User: The target is the phosphocarrier protein HPr from Mycoplasmatota: MKEATFSIHYPYGMHARPATVLVAKANTFKSRITLTYRGNAVNMKSIMGVMSQGIPAKTPFKVAAEGVDEEAAILAIAGAIEDINSNL

The starting design is an 89-residue minibinder: GPRMSKEEGREQLRELIDLLRENPVVREDFKRQITEKHPDREKARRIFAKLFDPDGDELEAVRLLAELLAEYFGDEYRDVMRSFYRVVA

Predicted structure:
Amino acid sequence: MKEATFSIHYPYGMHARPATVLVAKANTFKSRITLTYRGNAVNMKSIMGVMSQGIPAKTPFKVAAEGVDEEAAILAIAGAIEDINSNL
Amino acid sequence: GPRMSKEEGREQLRELIDLLRENPVVREDFKRQITEKHPDREKARRIFAKLFDPDGDELEAVRLLAELLAEYFGDEYRDVMRSFYRVVA
Repeated sequence: MKEATFSIHYPYGMHARPATVLVAKANTFKSRITLTYRGNAVNMKSIMGVMSQGIPAKTPFKVAAEGVDEEAAILAIAGAIEDINSNL
Repeated sequence: GPRMSKEEGREQLRELIDLLRENPVVREDFKRQITEKHPDREKARRIFAKLFDPDGDELEAVRLLAELLAEYFGDEYRDVMRSFYRVVA
């Protein structure tokens, strides 16, 4: 299992645009990917699961990946978040 | 908090529609989750038909998705989903 902590700097937080990007990225991996915020865990491959968390801007959340490609999954999600945060 | 313009909201919903159209696994999970919580399954089914119609009107699809999300999230997520309410109006 690999995990890391991230935040979205997009002013609207984990809104449709960042959620769409991250869910699409997560769905390219075989690993089980879990997003945890304030003790609530959701499947990061689920668009409604991710958006329903209501994560505000600049607020930490955890991503955990477990599977054959778990390290690649975490690195790809980190890169996608970096791109989101750089294109404000 | 920050207020999203109608144009920004429409563009984000269009991107979400594209994701759903291009990814059957994400689309079917979306449909299942909406249907499980939606008070009117027949209305949800009609909206899905219009959302995923390849020949359908894009502006109508965006409005229908905004309505569906507003109904799904309700008042608990009003501040996060405020732009979607404006697209419906």

How does it sit on the target?

Model: Its helices cover a polar patch and a neighbouring hydrophobic one. From binder helix 1, Glu8 hydrogen-bonds to target Tyr12, Gln12 to target Tyr10, His15 and the Arg17 backbone, and Glu15 forms a salt bridge with that arginine. Binder Leu16, Val26 and Phe30 cover target Ile47, while binder Phe30, Gln33, Ile34, Leu69, Tyr72 and Phe73 surround target Met48. Binder Asp29 and Gln33 hydrogen-bond to target Ser46.

All structures here are predicted, and every verdict on binding is computed from their interfaces, not measured.

User: What does Phe48Leu do in binder helix 3?

Model: It is predicted to be neutral, so the starting design remains the incumbent, the best so far and the parent of each new mutant. Neither side chain makes steady contact with HPr. Binder Ile34 loses its packing on target Met48, at no evident cost.

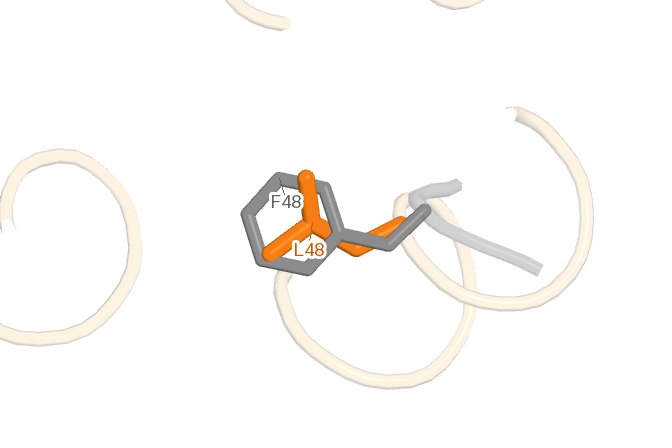
Phe48Leu, with the old side chain gray and the new one orange; target residues, otherwise blue, are too distant to be drawn. Here and below, any dashes link polar atoms that lie close in one sampled model; the text follows the consensus of the predictions, so the two can differ.

User: And Glu11Asp, in helix 1?

Model: This mutant scores level with the incumbent and is not kept. Both acids only graze target Arg17, so shortening the side chain changes little here. Binder Gln12 adds a hydrogen bond to the backbone of target Ala16 without apparent benefit.

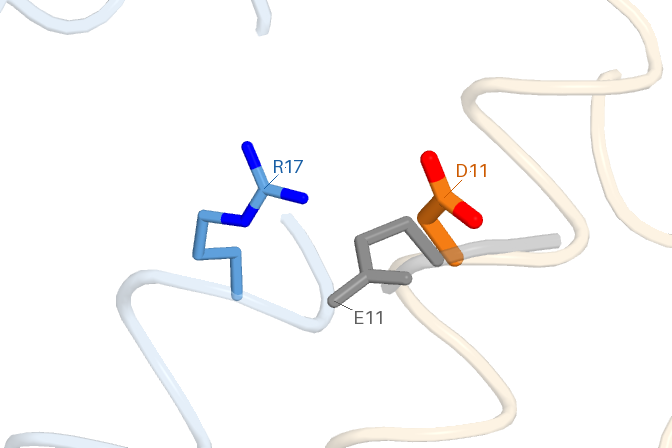
Glu11Asp beside target Arg17.

User: How does Val26Ala fare in helix 2?

Model: It is expected to reduce affinity. Valine rests against target Val23 and Ile47, whereas alanine merely brushes target Asn27. Removing the branched side chain probably leaves that hydrophobic surface poorly covered, and new packing elsewhere, on target Ser46 and Met51, does not compensate.

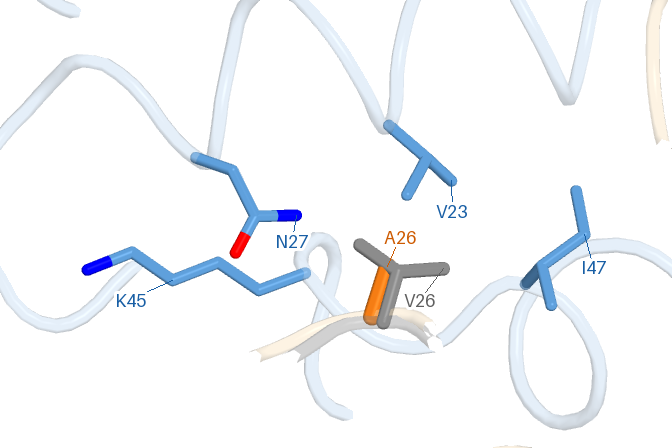
Val26Ala with target Val23, Asn27, Lys45 and Ile47.

User: What about Gln12Met in helix 1?

Model: The mutant scores below the incumbent. Methionine lies against target Tyr10, Tyr12, His15 and Arg17, but the glutamine's hydrogen bonds are gone, and binder Phe84 loses contact with target Met51. This pocket seems to need polar partners as well as a side chain that fills it.

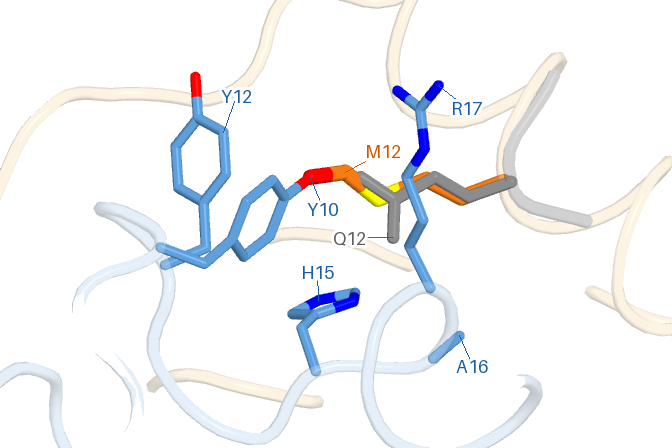
Gln12Met among target Tyr10, Tyr12, His15, Ala16 and Arg17.

User: What happens with Ser83Ala in helix 5?

Model: Predicted affinity is essentially unchanged, and serine stays. Either residue only skims target His15, so the hydroxyl appears to contribute little in this design. Contacts gained elsewhere, with target Ala16 and Asn27, bring no clear advantage.

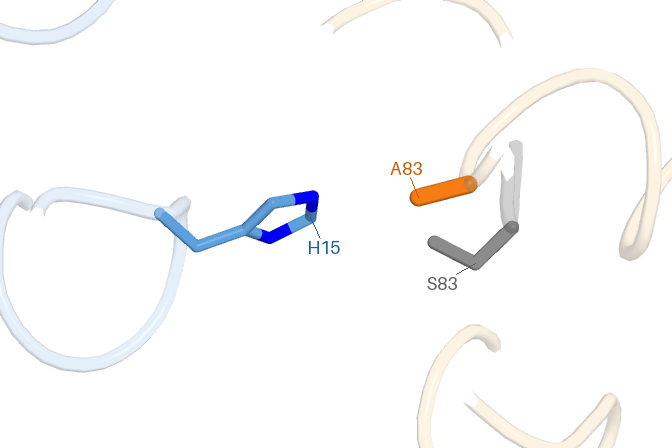
Ser83Ala next to target His15.

User: And Tyr85Lys, on the same helix?

Model: It scores on a par with the incumbent, which stays. Neither residue has a lasting contact with the target, which may explain why even exchanging an aromatic ring for a charged chain is tolerated.

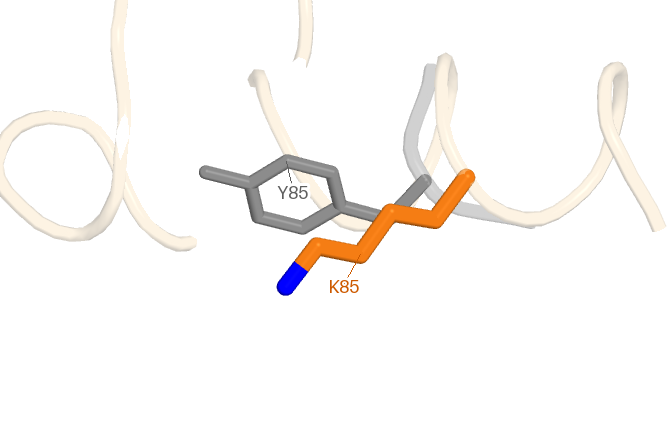
Tyr85Lys, with no target residue near enough to draw.

User: What is the prediction for Glu8Ile in helix 1?

Model: The mutation is predicted to be deleterious. Isoleucine cannot keep the hydrogen bond to target Tyr12 and finds no steady contact of its own. The binder shifts: its Pro2 leaves target Pro11 and Tyr12, and its Met4 also leaves that tyrosine, while its Leu19 and Asn23 make new contacts. The glutamate may therefore help anchor the binder's N-terminal end.

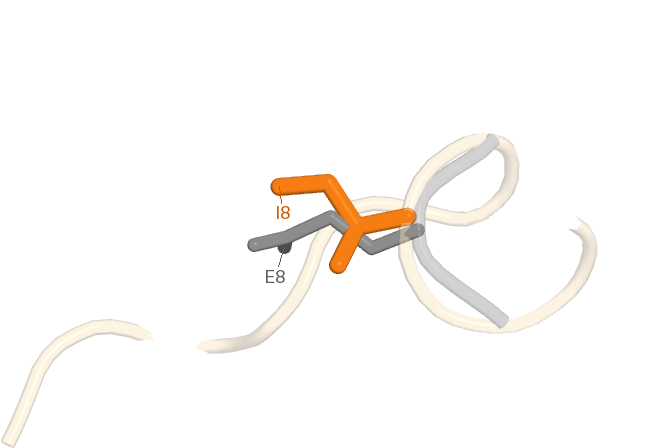
Glu8Ile, with the old binder laid onto the new pose and no target residue close enough to show.

User: How about Gln33Lys in helix 2?

Model: This mutant scores above the incumbent and replaces it, so Lys33 is carried forward. Like glutamine, lysine hydrogen-bonds to target Ser46 and lies along target Met48. Its long hydrocarbon stem and polar tip suit both roles, but the unchanged contacts do not explain the gain.

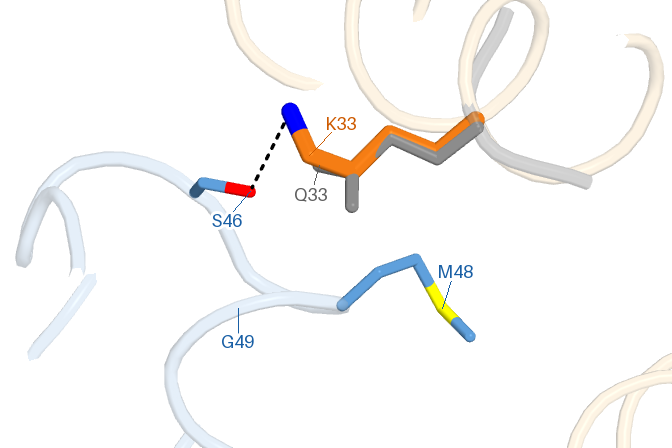
Gln33Lys with target Ser46, Met48 and Gly49.

User: What does Leu69Tyr do in helix 4?

Model: It is expected to reduce affinity sharply. Leucine helps enclose target Met48, while tyrosine holds no steady target contact. Binder Tyr72 also comes off Met48, and binder Phe73 off target Met51 and Ser52. The larger, more polar ring probably fits badly and unsettles its neighbours.

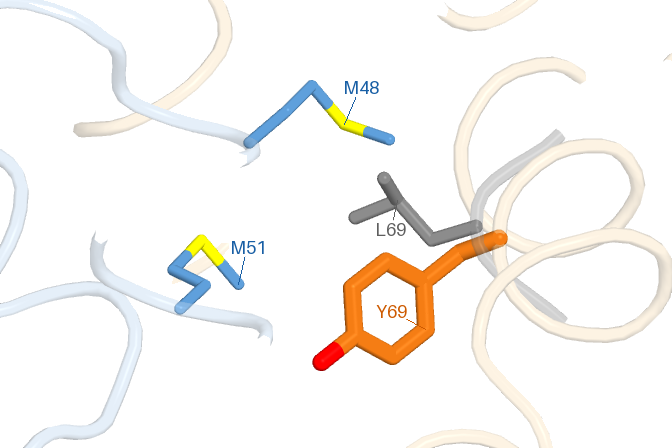
Leu69Tyr near target Met48 and Met51.

User: And Phe30Leu, in helix 2?

Model: It scores far below the incumbent. Phenylalanine spans target Ile47 and Met48, and with leucine the binder cannot be placed reliably on the target. The smaller side chain may underfill the hydrophobic centre, though there are no trustworthy new contacts to confirm that.

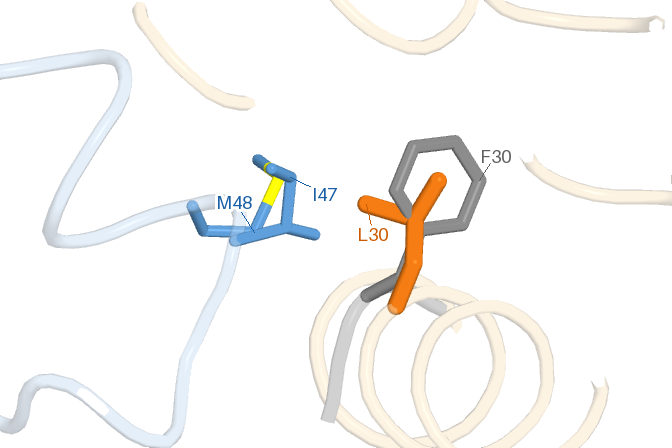
Phe30Leu with target Ile47 and Met48.

User: What about Phe30Trp at the same position?

Model: This is predicted to be strongly deleterious too. The binding arrangement again becomes uncertain, so tryptophan's contacts cannot be read. Since both a smaller aliphatic residue and a larger aromatic one fare badly, the site over target Ile47 and Met48 seems to need phenylalanine's particular size and shape.

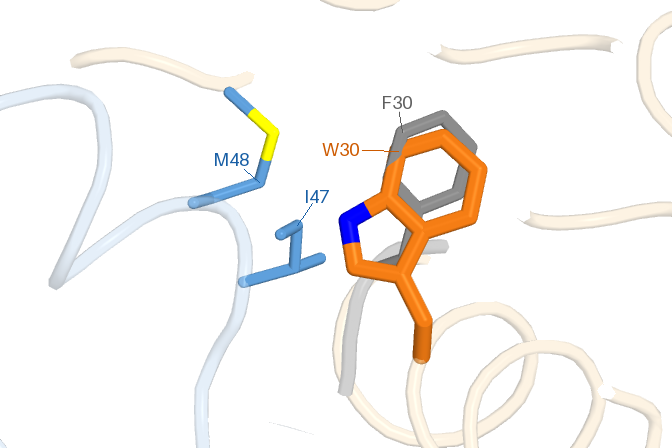
Phe30Trp with target Ile47 and Met48.

User: How does Tyr77Leu fare, in the loop before helix 5?

Model: No real change in affinity is expected, and tyrosine is retained. Leucine preserves the packing against target Ser52 and also reaches target Gly54. Touching more of the target does not necessarily improve a design.

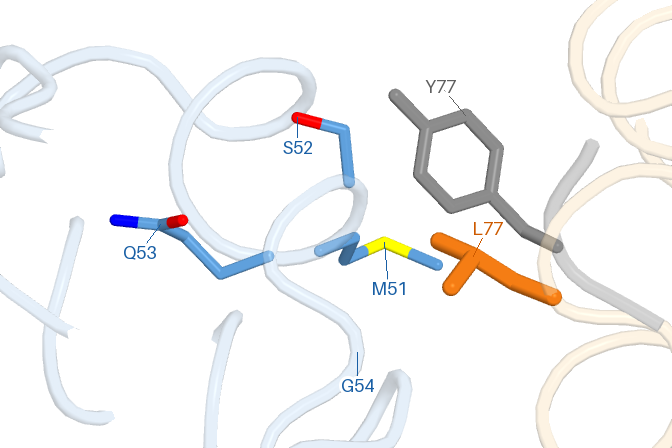
Tyr77Leu beside target Met51, Ser52, Gln53 and Gly54.

User: And Arg3Lys, in the N-terminal loop?

Model: It is predicted to be neutral and is not adopted. Arginine has only a glancing contact with target Tyr12, while the mutant makes a backbone hydrogen bond to it. The positive charge is conserved, and the added bond appears to count for little.

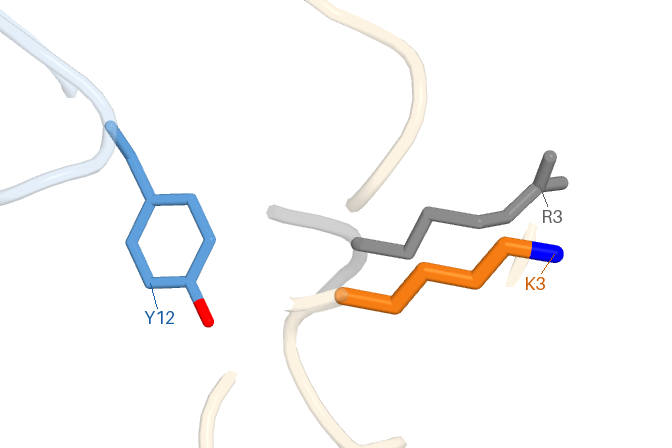
Arg3Lys next to target Tyr12.

User: What happens with Lys33Glu in helix 2?

Model: The mutant scores below the incumbent. Glutamate still rests on target Met48 but loses the hydrogen bond to target Ser46, and binder Tyr77 parts from target Ser52. Glutamine and lysine side chains can both donate a hydrogen bond, which glutamate normally cannot. A preference for positive charge would also fit the order of the three.

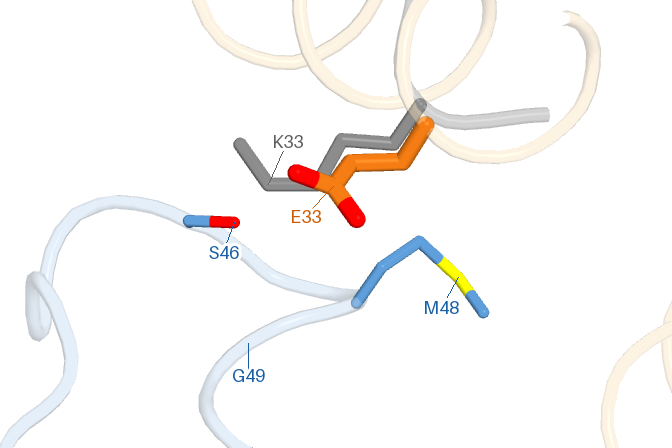
Lys33Glu with target Ser46, Met48 and Gly49.

User: What does Tyr77Thr do, back in the loop before helix 5?

Model: It scores about the same as the incumbent, so tyrosine stays. The short threonine gives up the packing on target Ser52 and finds no lasting partner, and binder Phe84 slips off target Met51. With tyrosine, leucine and threonine all faring alike, this loop position probably contributes little to the interface.

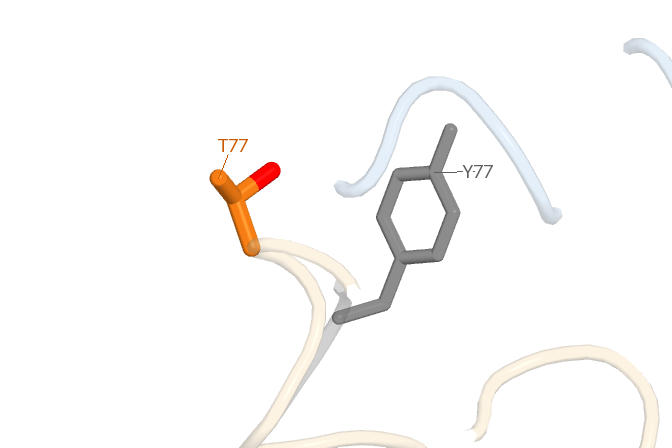
Tyr77Thr, with the old binder laid onto the new pose and no target residue near enough to draw.

User: What about Asp29Gln in helix 2?

Model: Reduced affinity is expected. Aspartate hydrogen-bonds to target Ser46, whereas glutamine only brushes target Asn27, Lys45 and Ser46. Glutamine can form such bonds in principle, so the aspartate's shorter reach or its charge is probably what suits this spot.

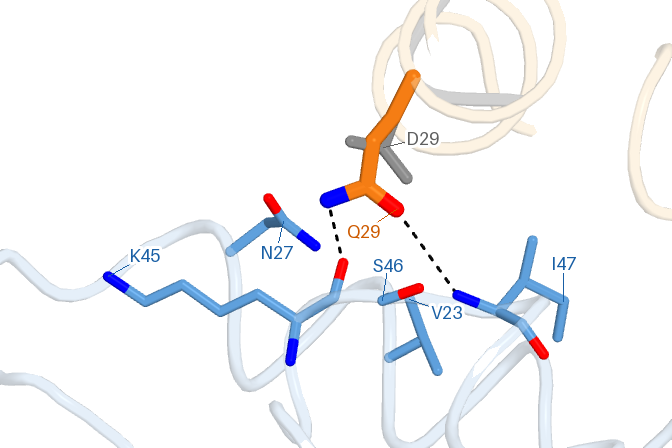
Asp29Gln with target Val23, Asn27, Lys45, Ser46 and Ile47, the old binder laid onto the new pose.

User: How does Glu11Tyr fare in helix 1?

Model: The mutant scores far below the incumbent. In the Lys33 design, binder Glu11 forms a salt bridge with target Arg17, which it only grazes in the starting design. Tyrosine makes no steady target contact. Binder Gln12 also loses its hold on Arg17, and binder Leu16 moves from target Ile47 to Ala16. Since aspartate is tolerated here in the starting design, the likely trouble is the lost negative charge, the bulky ring, or both.

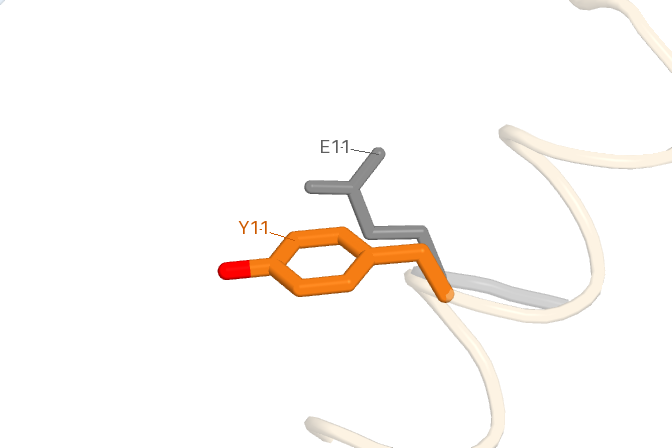
Glu11Tyr, with the old binder superimposed on the new pose and no target residue close enough to show.

User: And Gln12Glu, at the next position?

Model: It is expected to enhance affinity and becomes the incumbent, carrying Glu12 alongside Lys33. Glutamate keeps the hydrogen bonds to target Tyr10, His15 and the Arg17 backbone, and now lies against target His15 and Ala16 as well as Arg17. It has nearly the shape of glutamine but adds a negative charge, which probably suits a pocket lined by histidine and arginine.

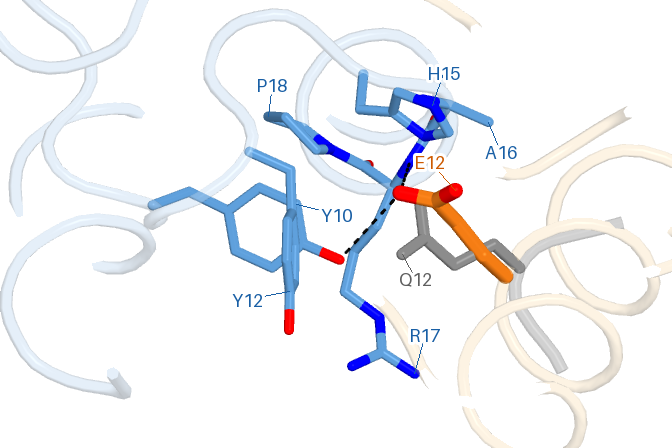
Gln12Glu among target Tyr10, Tyr12, His15, Ala16, Arg17 and Pro18.

User: Which design is best overall?

Model: It is Gln12Glu/Gln33Lys, which scores far above the starting design and has a confidently predicted interface. In this model binder Lys33 still lies along target Met48 but no longer hydrogen-bonds to target Ser46, so that bond may not be the source of its advantage.

Its sequence is: GPRMSKEEGREELRELIDLLRENPVVREDFKRKITEKHPDREKARRIFAKLFDPDGDELEAVRLLAELLAEYFGDEYRDVMRSFYRVVA

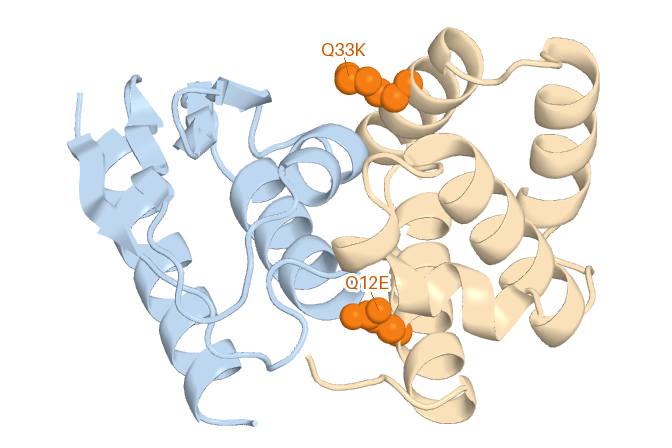
The whole final complex, with the target pale blue, the binder pale orange and the Gln12Glu/Gln33Lys side chains as orange spheres.

User: What does this target want from a binder?

Model: The predictions favor a closely fitted hydrophobic centre over target Ile47 and Met48, with phenylalanine at binder position 30, leucine at 69 and valine at 26. They disfavor both shrinking and enlarging Phe30, putting tyrosine at 69, and trimming Val26 to alanine.

Facing target Tyr10, Tyr12, His15 and Arg17, they favor an acidic, hydrogen-bonding helix, with glutamate at binder positions 8 and 12 and an acid at 11. The hydrophobic or aromatic replacements tried there all lower predicted affinity. Beside target Ser46, they prefer aspartate to glutamine at binder position 29, and lysine at 33, where glutamate is best avoided.

Binder positions 3, 48, 77, 83 and 85 tolerate the mutations tried, with no predicted gain. The expected benefits come from adding a suitable charge to side chains already in the interface while preserving their fit.